# Shaping a nanobody against an archaeal response regulator

The target was a signal transduction response regulator from Candidatus Lokiarchaeota archaeon.

Target sequence: MPSIFIVEDDRSIALLYQKFLKLHGFEVIDTATNGAEAVEKFAKFEKKPDLILMDHRMPIKNGMEASKEIIEMDESCHIIFASADKTIKHKALSLGITGFLEKPFSLEKLIEFLNKLFAKTHC

Starting nanobody, numbered sequentially along the chain: QVQLQESGGGLVQAGGSLRLSCKASGIILSLYLVTWYRQAPGKERELVALIASSGITSTVDSVKGRFTISRDNVQNTVYLEMNNLKPEDTAVYYCNAEDGYRGLDYWGQGTQVTVSS

The predicted pose of the binder on its target:
Amino acid sequence: MPSIFIVEDDRSIALLYQKFLKLHGFEVIDTATNGAEAVEKFAKFEKKPDLILMDHRMPIKNGMEASKEIIEMDESCHIIFASADKTIKHKALSLGITGFLEKPFSLEKLIEFLNKLFAKTHC
Amino acid sequence: QVQLQESGGGLVQAGGSLRLSCKASGIILSLYLVTWYRQAPGKERELVALIASSGITSTVDSVKGRFTISRDNVQNTVYLEMNNLKPEDTAVYYCNAEDGYRGLDYWGQGTQVTVSS
Repeated sequence: MPSIFIVEDDRSIALLYQKFLKLHGFEVIDTATNGAEAVEKFAKFEKKPDLILMDHRMPIKNGMEASKEIIEMDESCHIIFASADKTIKHKALSLGITGFLEKPFSLEKLIEFLNKLFAKTHC
Repeated sequence: QVQLQESGGGLVQAGGSLRLSCKASGIILSLYLVTWYRQAPGKERELVALIASSGITSTVDSVKGRFTISRDNVQNTVYLEMNNLKPEDTAVYYCNAEDGYRGLDYWGQGTQVTVSS
């Protein structure tokens, strides 16, 4: 069961993501409401998540800043950026993130993306 | 003060249909994330379907195409329409309403659905 860490400052959106992902066979191991909390929690995980769903615009520390620090801690963690700002896509990908979902996106598009990412084997 | 009341359960033969209702008092359901759960004997409670305040809906793959979740704002009620029922759908079905901002959640007492072969 793929494990996901959600970084999202809107608590209602984070709750929806948690329930929706669980409904579709993913485990949500924790959430964070800003990039600083995300970095702090990531450093403390005994078992690192398979993927981080990372919002960009957040208070205190944005998604780009948080992703840079997390990648420096663990180069193998998958990070999916969610942002309405297309102009940051090139820069985010150059940091080594796994993917970029342009807001607004449907929850079905999120699941499709995740299923493809975690479908490592097929005949 | 806040109450969720499930109804519409019962005994039905395989292939049959039931519509579950979750009627709320003390809250406005359209402002909440509403989830149907079920728990079969000896199993953990599992998510079945959700409807968000925005109106987005989703169902677990095992009931896709058979179950539909909907909301009636006038009646302050969320429904789970269950078609082509199978014995493995036998469980107690629970309604949950949750507000992520306050971290509060409300549960109904559950309604039994039994599908005979």

All structures and binding outcomes here were computed, not measured.

## The CDR3 and CDR2 loops

The first mutant, G100→K in the nanobody's CDR3, ranked far worse than the starting design. Glycine had only grazed the target's R11 and L15, and with lysine no reliable binding pose emerged. A long, positive side chain probably sat badly beside the positive R11. The starting design remained the current lead.

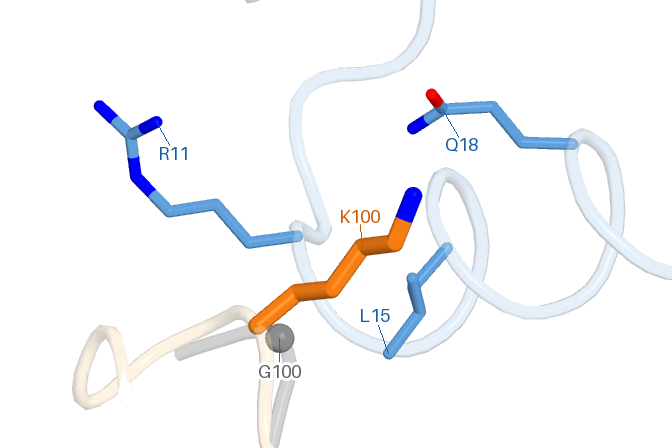
G100→K overlaid on the earlier pose, with the old residue in gray, the new one in orange and target residues R11, L15 and Q18 in blue. Only one of the repeated predictions is pictured each time, with dashes for its possible hydrogen bonds; the text follows the consensus of the predictions, so the two can differ.

With L50→E in CDR2, predicted binding was sharply reduced. Leucine had nestled against the target's K19, F20 and L23, whereas the mutant could not be placed with confidence. Burying a carboxylate against this largely greasy patch likely cost more than the nearby lysine could repay.

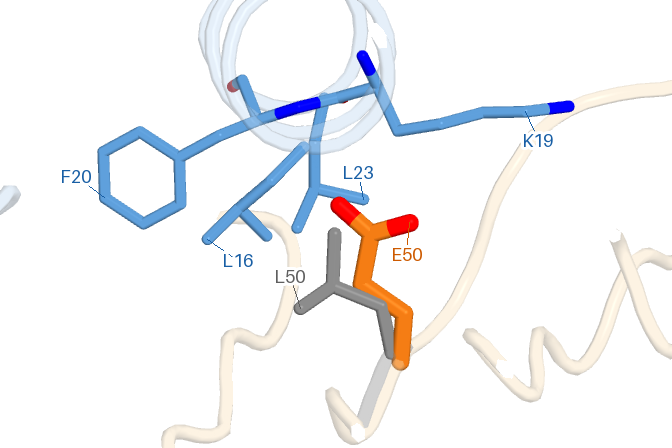
L50→E overlaid on the earlier pose, beside target L16, K19, F20 and L23.

S53→P, also in CDR2, ranked better and became the current lead. Neither serine nor proline made a consistent contact with the target, so contacts did not explain the gain. Proline restricts the backbone and may have steadied a useful loop shape.

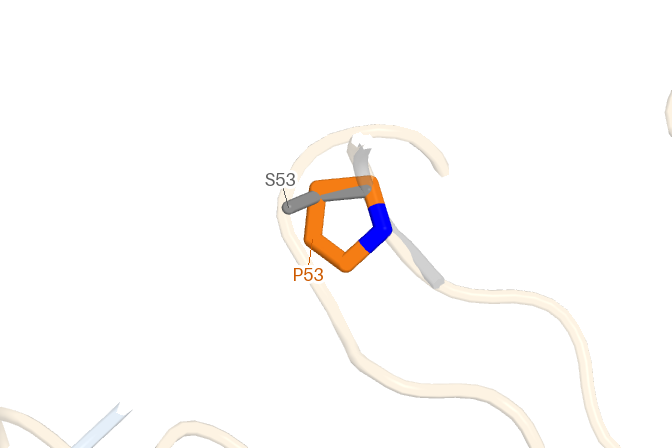
S53→P, with no target residue close enough to draw.

Together, G100→A and Y101→K in CDR3 improved predicted binding, and both were carried forward. Alanine's methyl group rested against target R11 and L15, which glycine had only brushed. Tyrosine had hydrogen-bonded to target D10 and leaned on S12, while lysine merely skimmed D10, R11 and S12. Elsewhere, the binder's T35 replaced its Y37 as a hydrogen-bond partner for target K19. Snugger packing at position 100 was a plausible cause, but neither substitution was tested alone.

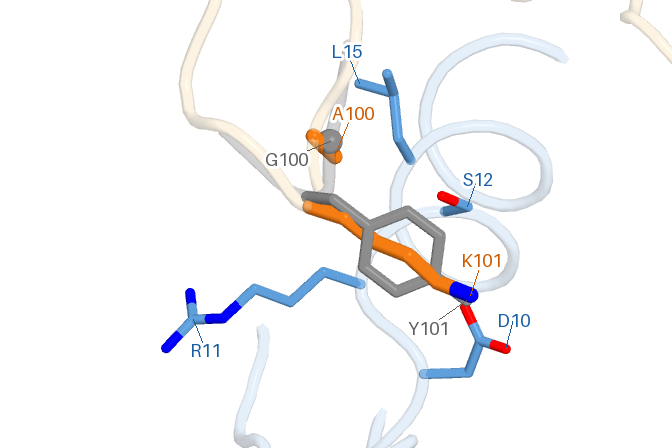
G100→A and Y101→K with target D10, R11, S12 and L15.

Pairing E98→D with A100→G in CDR3 left predicted binding essentially unchanged, and the current lead was kept. The shorter aspartate still touched target L15 but lost glutamate's salt bridge to K19, and glycine loosened the contact with target R11 and L15. The binder's V60 also left target L23, while its D99 gained a backbone hydrogen bond to target S12, perhaps offsetting the losses.

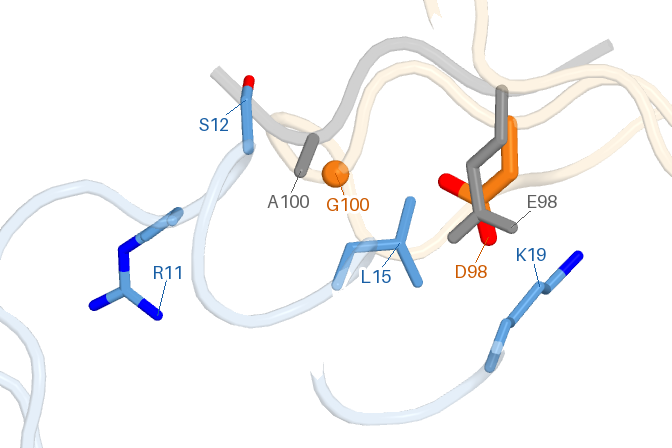
E98→D and A100→G with target R11, S12, L15 and K19.

## Along the target helix from R11 to H24

A mutant carrying S58→F in CDR2 and K101→S in CDR3 was a much poorer predicted binder. S58 had sat against target F20 and hydrogen-bonded to H24, while K101 had made only glancing contacts. The mutant had no dependable pose. Phenylalanine cannot make serine's hydrogen bond and may have been too bulky, though this pair could not establish which substitution was responsible.

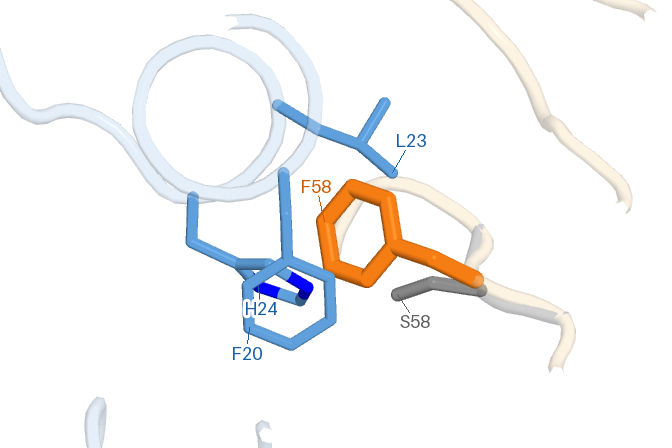
S58→F overlaid on the earlier pose, near target F20, L23 and H24.

S58→R with A100→L also ranked far below the current lead. Both enlarged a small residue already touching the target, serine at F20 and H24 and alanine at R11 and L15. No convincing complex was predicted, possibly because of crowding at either site.

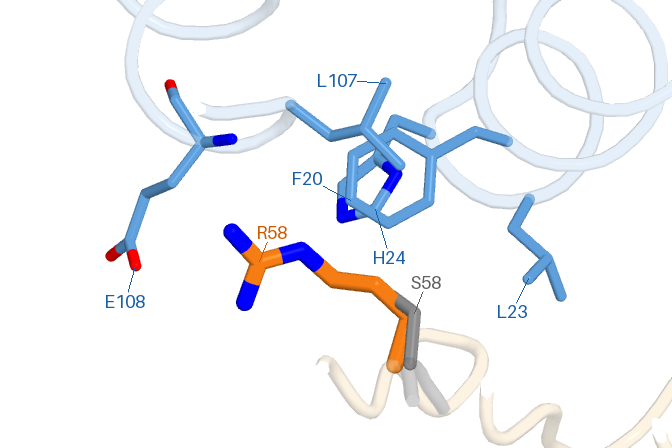
S58→R with target F20, L23, H24, L107 and E108.

On its own, E98→M greatly reduced predicted binding. Glutamate had lain against target L15 and formed a salt bridge with K19, and with methionine the pose became uncertain. Since aspartate had been tolerated without that bridge, a negative charge near K19 may have mattered more than the exact pairing.

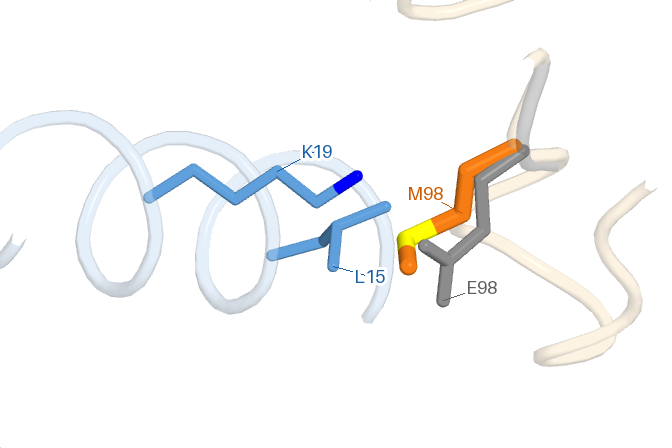
E98→M overlaid on the earlier pose, beside target L15 and K19.

Combining L33→G in CDR1 with N96→D in CDR3 gave a far poorer predicted binder. In the current lead, L33 covered target L15, L16 and K19, and N96 hydrogen-bonded to K19. The mutant found no clear pose. Glycine removed a hydrophobic side chain and aspartate added a charge near the binder's own E98, so either could have been costly.

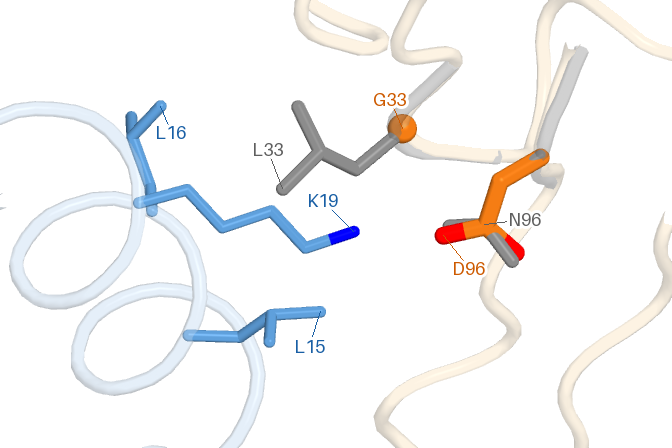
L33→G and N96→D overlaid on the earlier pose, with target L15, L16 and K19.

The mutant with L33→F and the CDR2 substitution A52→M ranked much worse too. L33 and A52 had both pressed on target L16, and their larger replacements yielded no trustworthy placement. Both new residues were hydrophobic, suggesting a problem of size or shape.

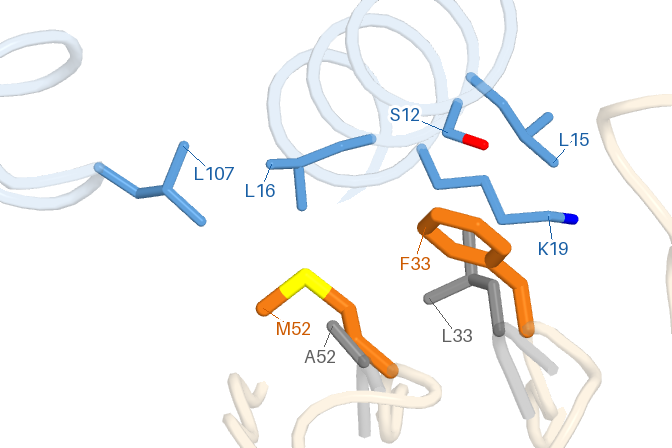
L33→F and A52→M with target S12, L15, L16, K19 and L107.

## Target F20 and the edges of the interface

I56→F in CDR2 and K101→E in CDR3 made a better predicted binder, which became the current lead. Isoleucine had scarcely reached target L107, but the broader phenylalanine lay against F20, L107 and E108. In place of lysine's light contacts, glutamate rested on target R11 and hydrogen-bonded to its backbone, despite sitting near the like-charged D10. Either the aromatic packing or the closer fit at R11 could have supplied the gain.

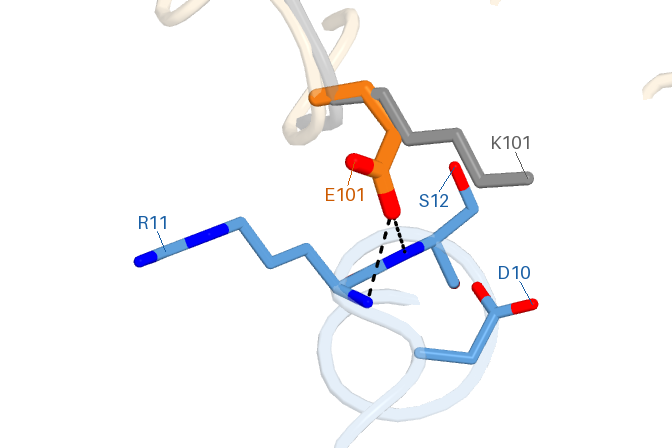
K101→E with target D10, R11 and S12.

Predicted binding was greatly reduced by L50→G with A100→V. Leucine's packing against target K19, F20 and L23 gave way to faint contacts with L16 and F20, while valine added target S12 to alanine's contacts. The pose shifted: the binder's L47 moved from target K22 to F20, its F56 from target F20 to I13, and its P53 reached target S12. The binder's S58 lost its hydrogen bond to target H24. A hollow at position 50 may have driven the rearrangement, although valine could have contributed.

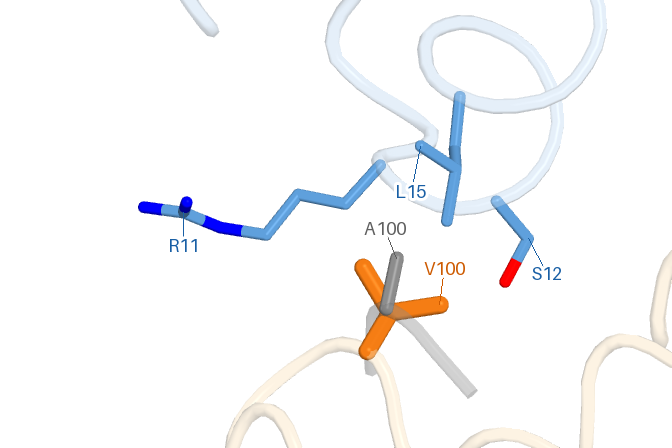
A100→V with target R11, S12 and L15.

S58→F, this time alone, ranked far worse than the current lead. Serine's fit against target F20 and H24 was replaced by no credible pose. This substitution was therefore sufficient to do the damage, presumably through excess bulk, the missing hydrogen bond or both.

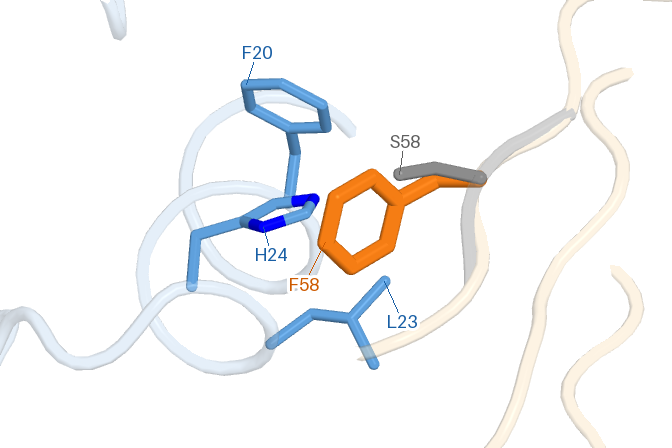
S58→F superimposed on the earlier pose, beside target F20, L23 and H24.

S58→Y together with E101→M produced a much poorer predicted binder. It could not be reliably positioned on the target. Tyrosine has a hydroxyl, but probably held it too far out to mimic serine's bond to target H24. Methionine also removed the carboxylate that had sat by target R11, so the causes could not be separated.

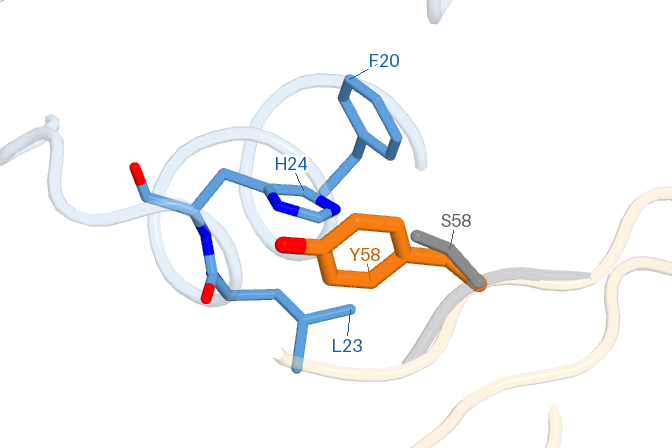
S58→Y overlaid on the earlier pose, near target F20, L23 and H24.

## The surface spanning target K19, L16 and L107

L50→F with N96→Y strongly reduced predicted binding. Phenylalanine kept leucine's contacts with target K19, F20 and L23 and added L16, but tyrosine only grazed K19, where asparagine had made a hydrogen bond. The lost bond may have outweighed the extra packing, or the larger ring at position 50 may itself have fitted poorly.

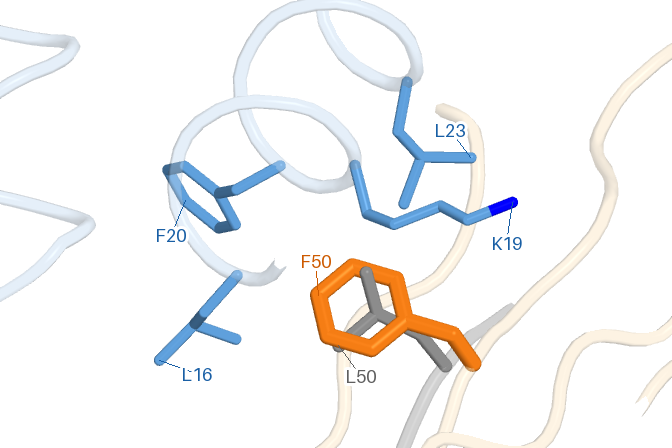
L50→F with target L16, K19, F20 and L23.

When L50→F was paired with S58→M, the mutant again ranked far worse. Leucine and serine had shared target F20, and enlarging both left the pose unresolved. The result matched the other bulky replacements of S58 but did not isolate either substitution.

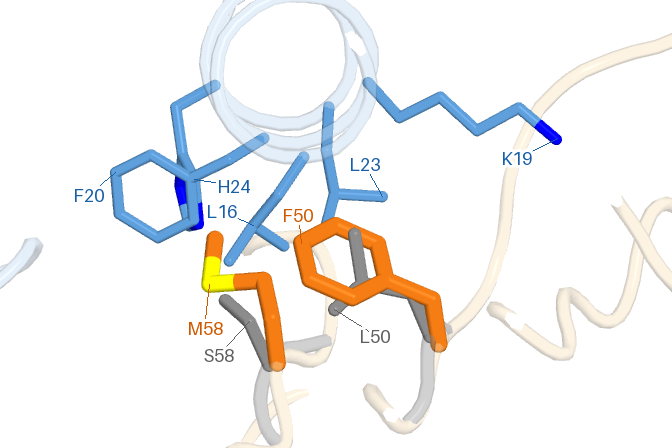
L50→F and S58→M overlaid on the earlier pose, with target L16, K19, F20, L23 and H24.

F56→G alone made a far poorer predicted binder. The ring had spanned target F20, L107 and E108, whereas glycine held no lasting contact. This suggested that packing here mattered, though glycine may also have loosened the loop.

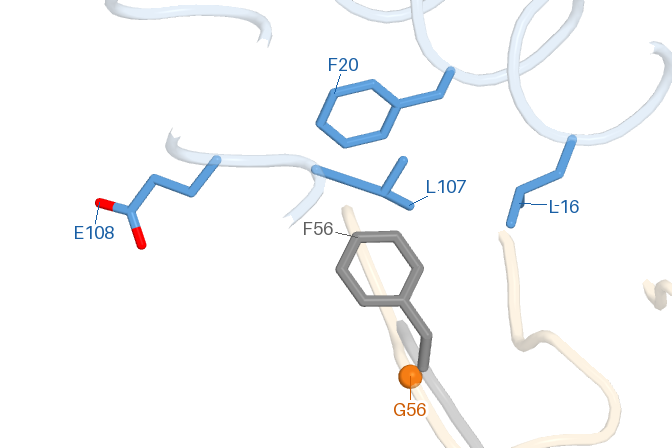
F56→G with target L16, F20, L107 and E108.

With A52→R and F56→Y, predicted binding was heavily reduced. Alanine had tucked against target L16 and phenylalanine against F20, L107 and E108, but the mutant had no well-defined pose. A long, charged arginine seemed ill suited to that hydrophobic spot, although tyrosine's added hydroxyl could not be ruled out.

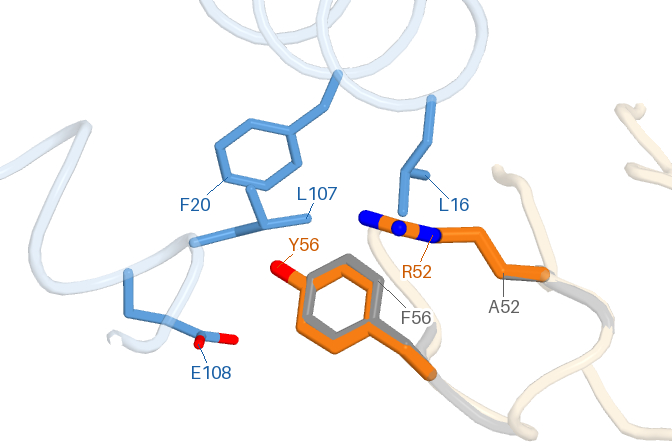
A52→R and F56→Y overlaid on the earlier pose, with target L16, F20, L107 and E108.

## The whole interface

The best design carried S53→P, I56→F, G100→A and Y101→E, the last by way of lysine. It ranked far better than the starting nanobody, and its interface was predicted with moderate confidence.

Final sequence: QVQLQESGGGLVQAGGSLRLSCKASGIILSLYLVTWYRQAPGKERELVALIAPSGFTSTVDSVKGRFTISRDNVQNTVYLEMNNLKPEDTAVYYCNAEDAERGLDYWGQGTQVTVSS

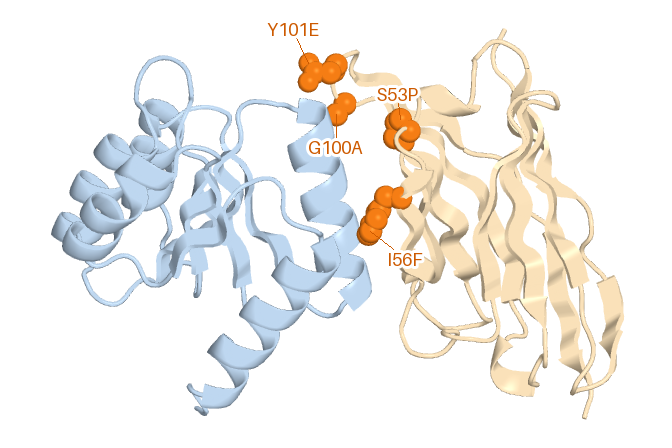
The final complex, with the target in pale blue, the binder in pale orange and side chains that differ from the start as orange spheres.

The predictions favored a closely fitted hydrophobic surface over the target's L15, L16, F20 and L23. The binder supplied it with leucines at 33 and 50 and a small alanine at 52, flanked by the framework residues L47 and V60, which were never varied. Phenylalanine at 56 extended that surface to target L107, and proline was preferred to serine at 53 despite making no steady contact.

Among polar contacts, the predictions favored a small hydrogen-bonding serine at 58 for target H24 and an acidic residue at 98 near target K19, which also bonded to the binder's T35 and N96. Beside target R11, the best design used alanine at 100 and glutamate at 101, though each arrived with another substitution.

The clearest things to avoid, according to the predictions, were an acid at binder position 50, loss of the side chain at 56, bulk at 58, a hydrophobic replacement for the acid at 98 and lysine at 100. Resizing 33 or 50, enlarging 52 and replacing N96 were also disfavored, though only in paired substitutions.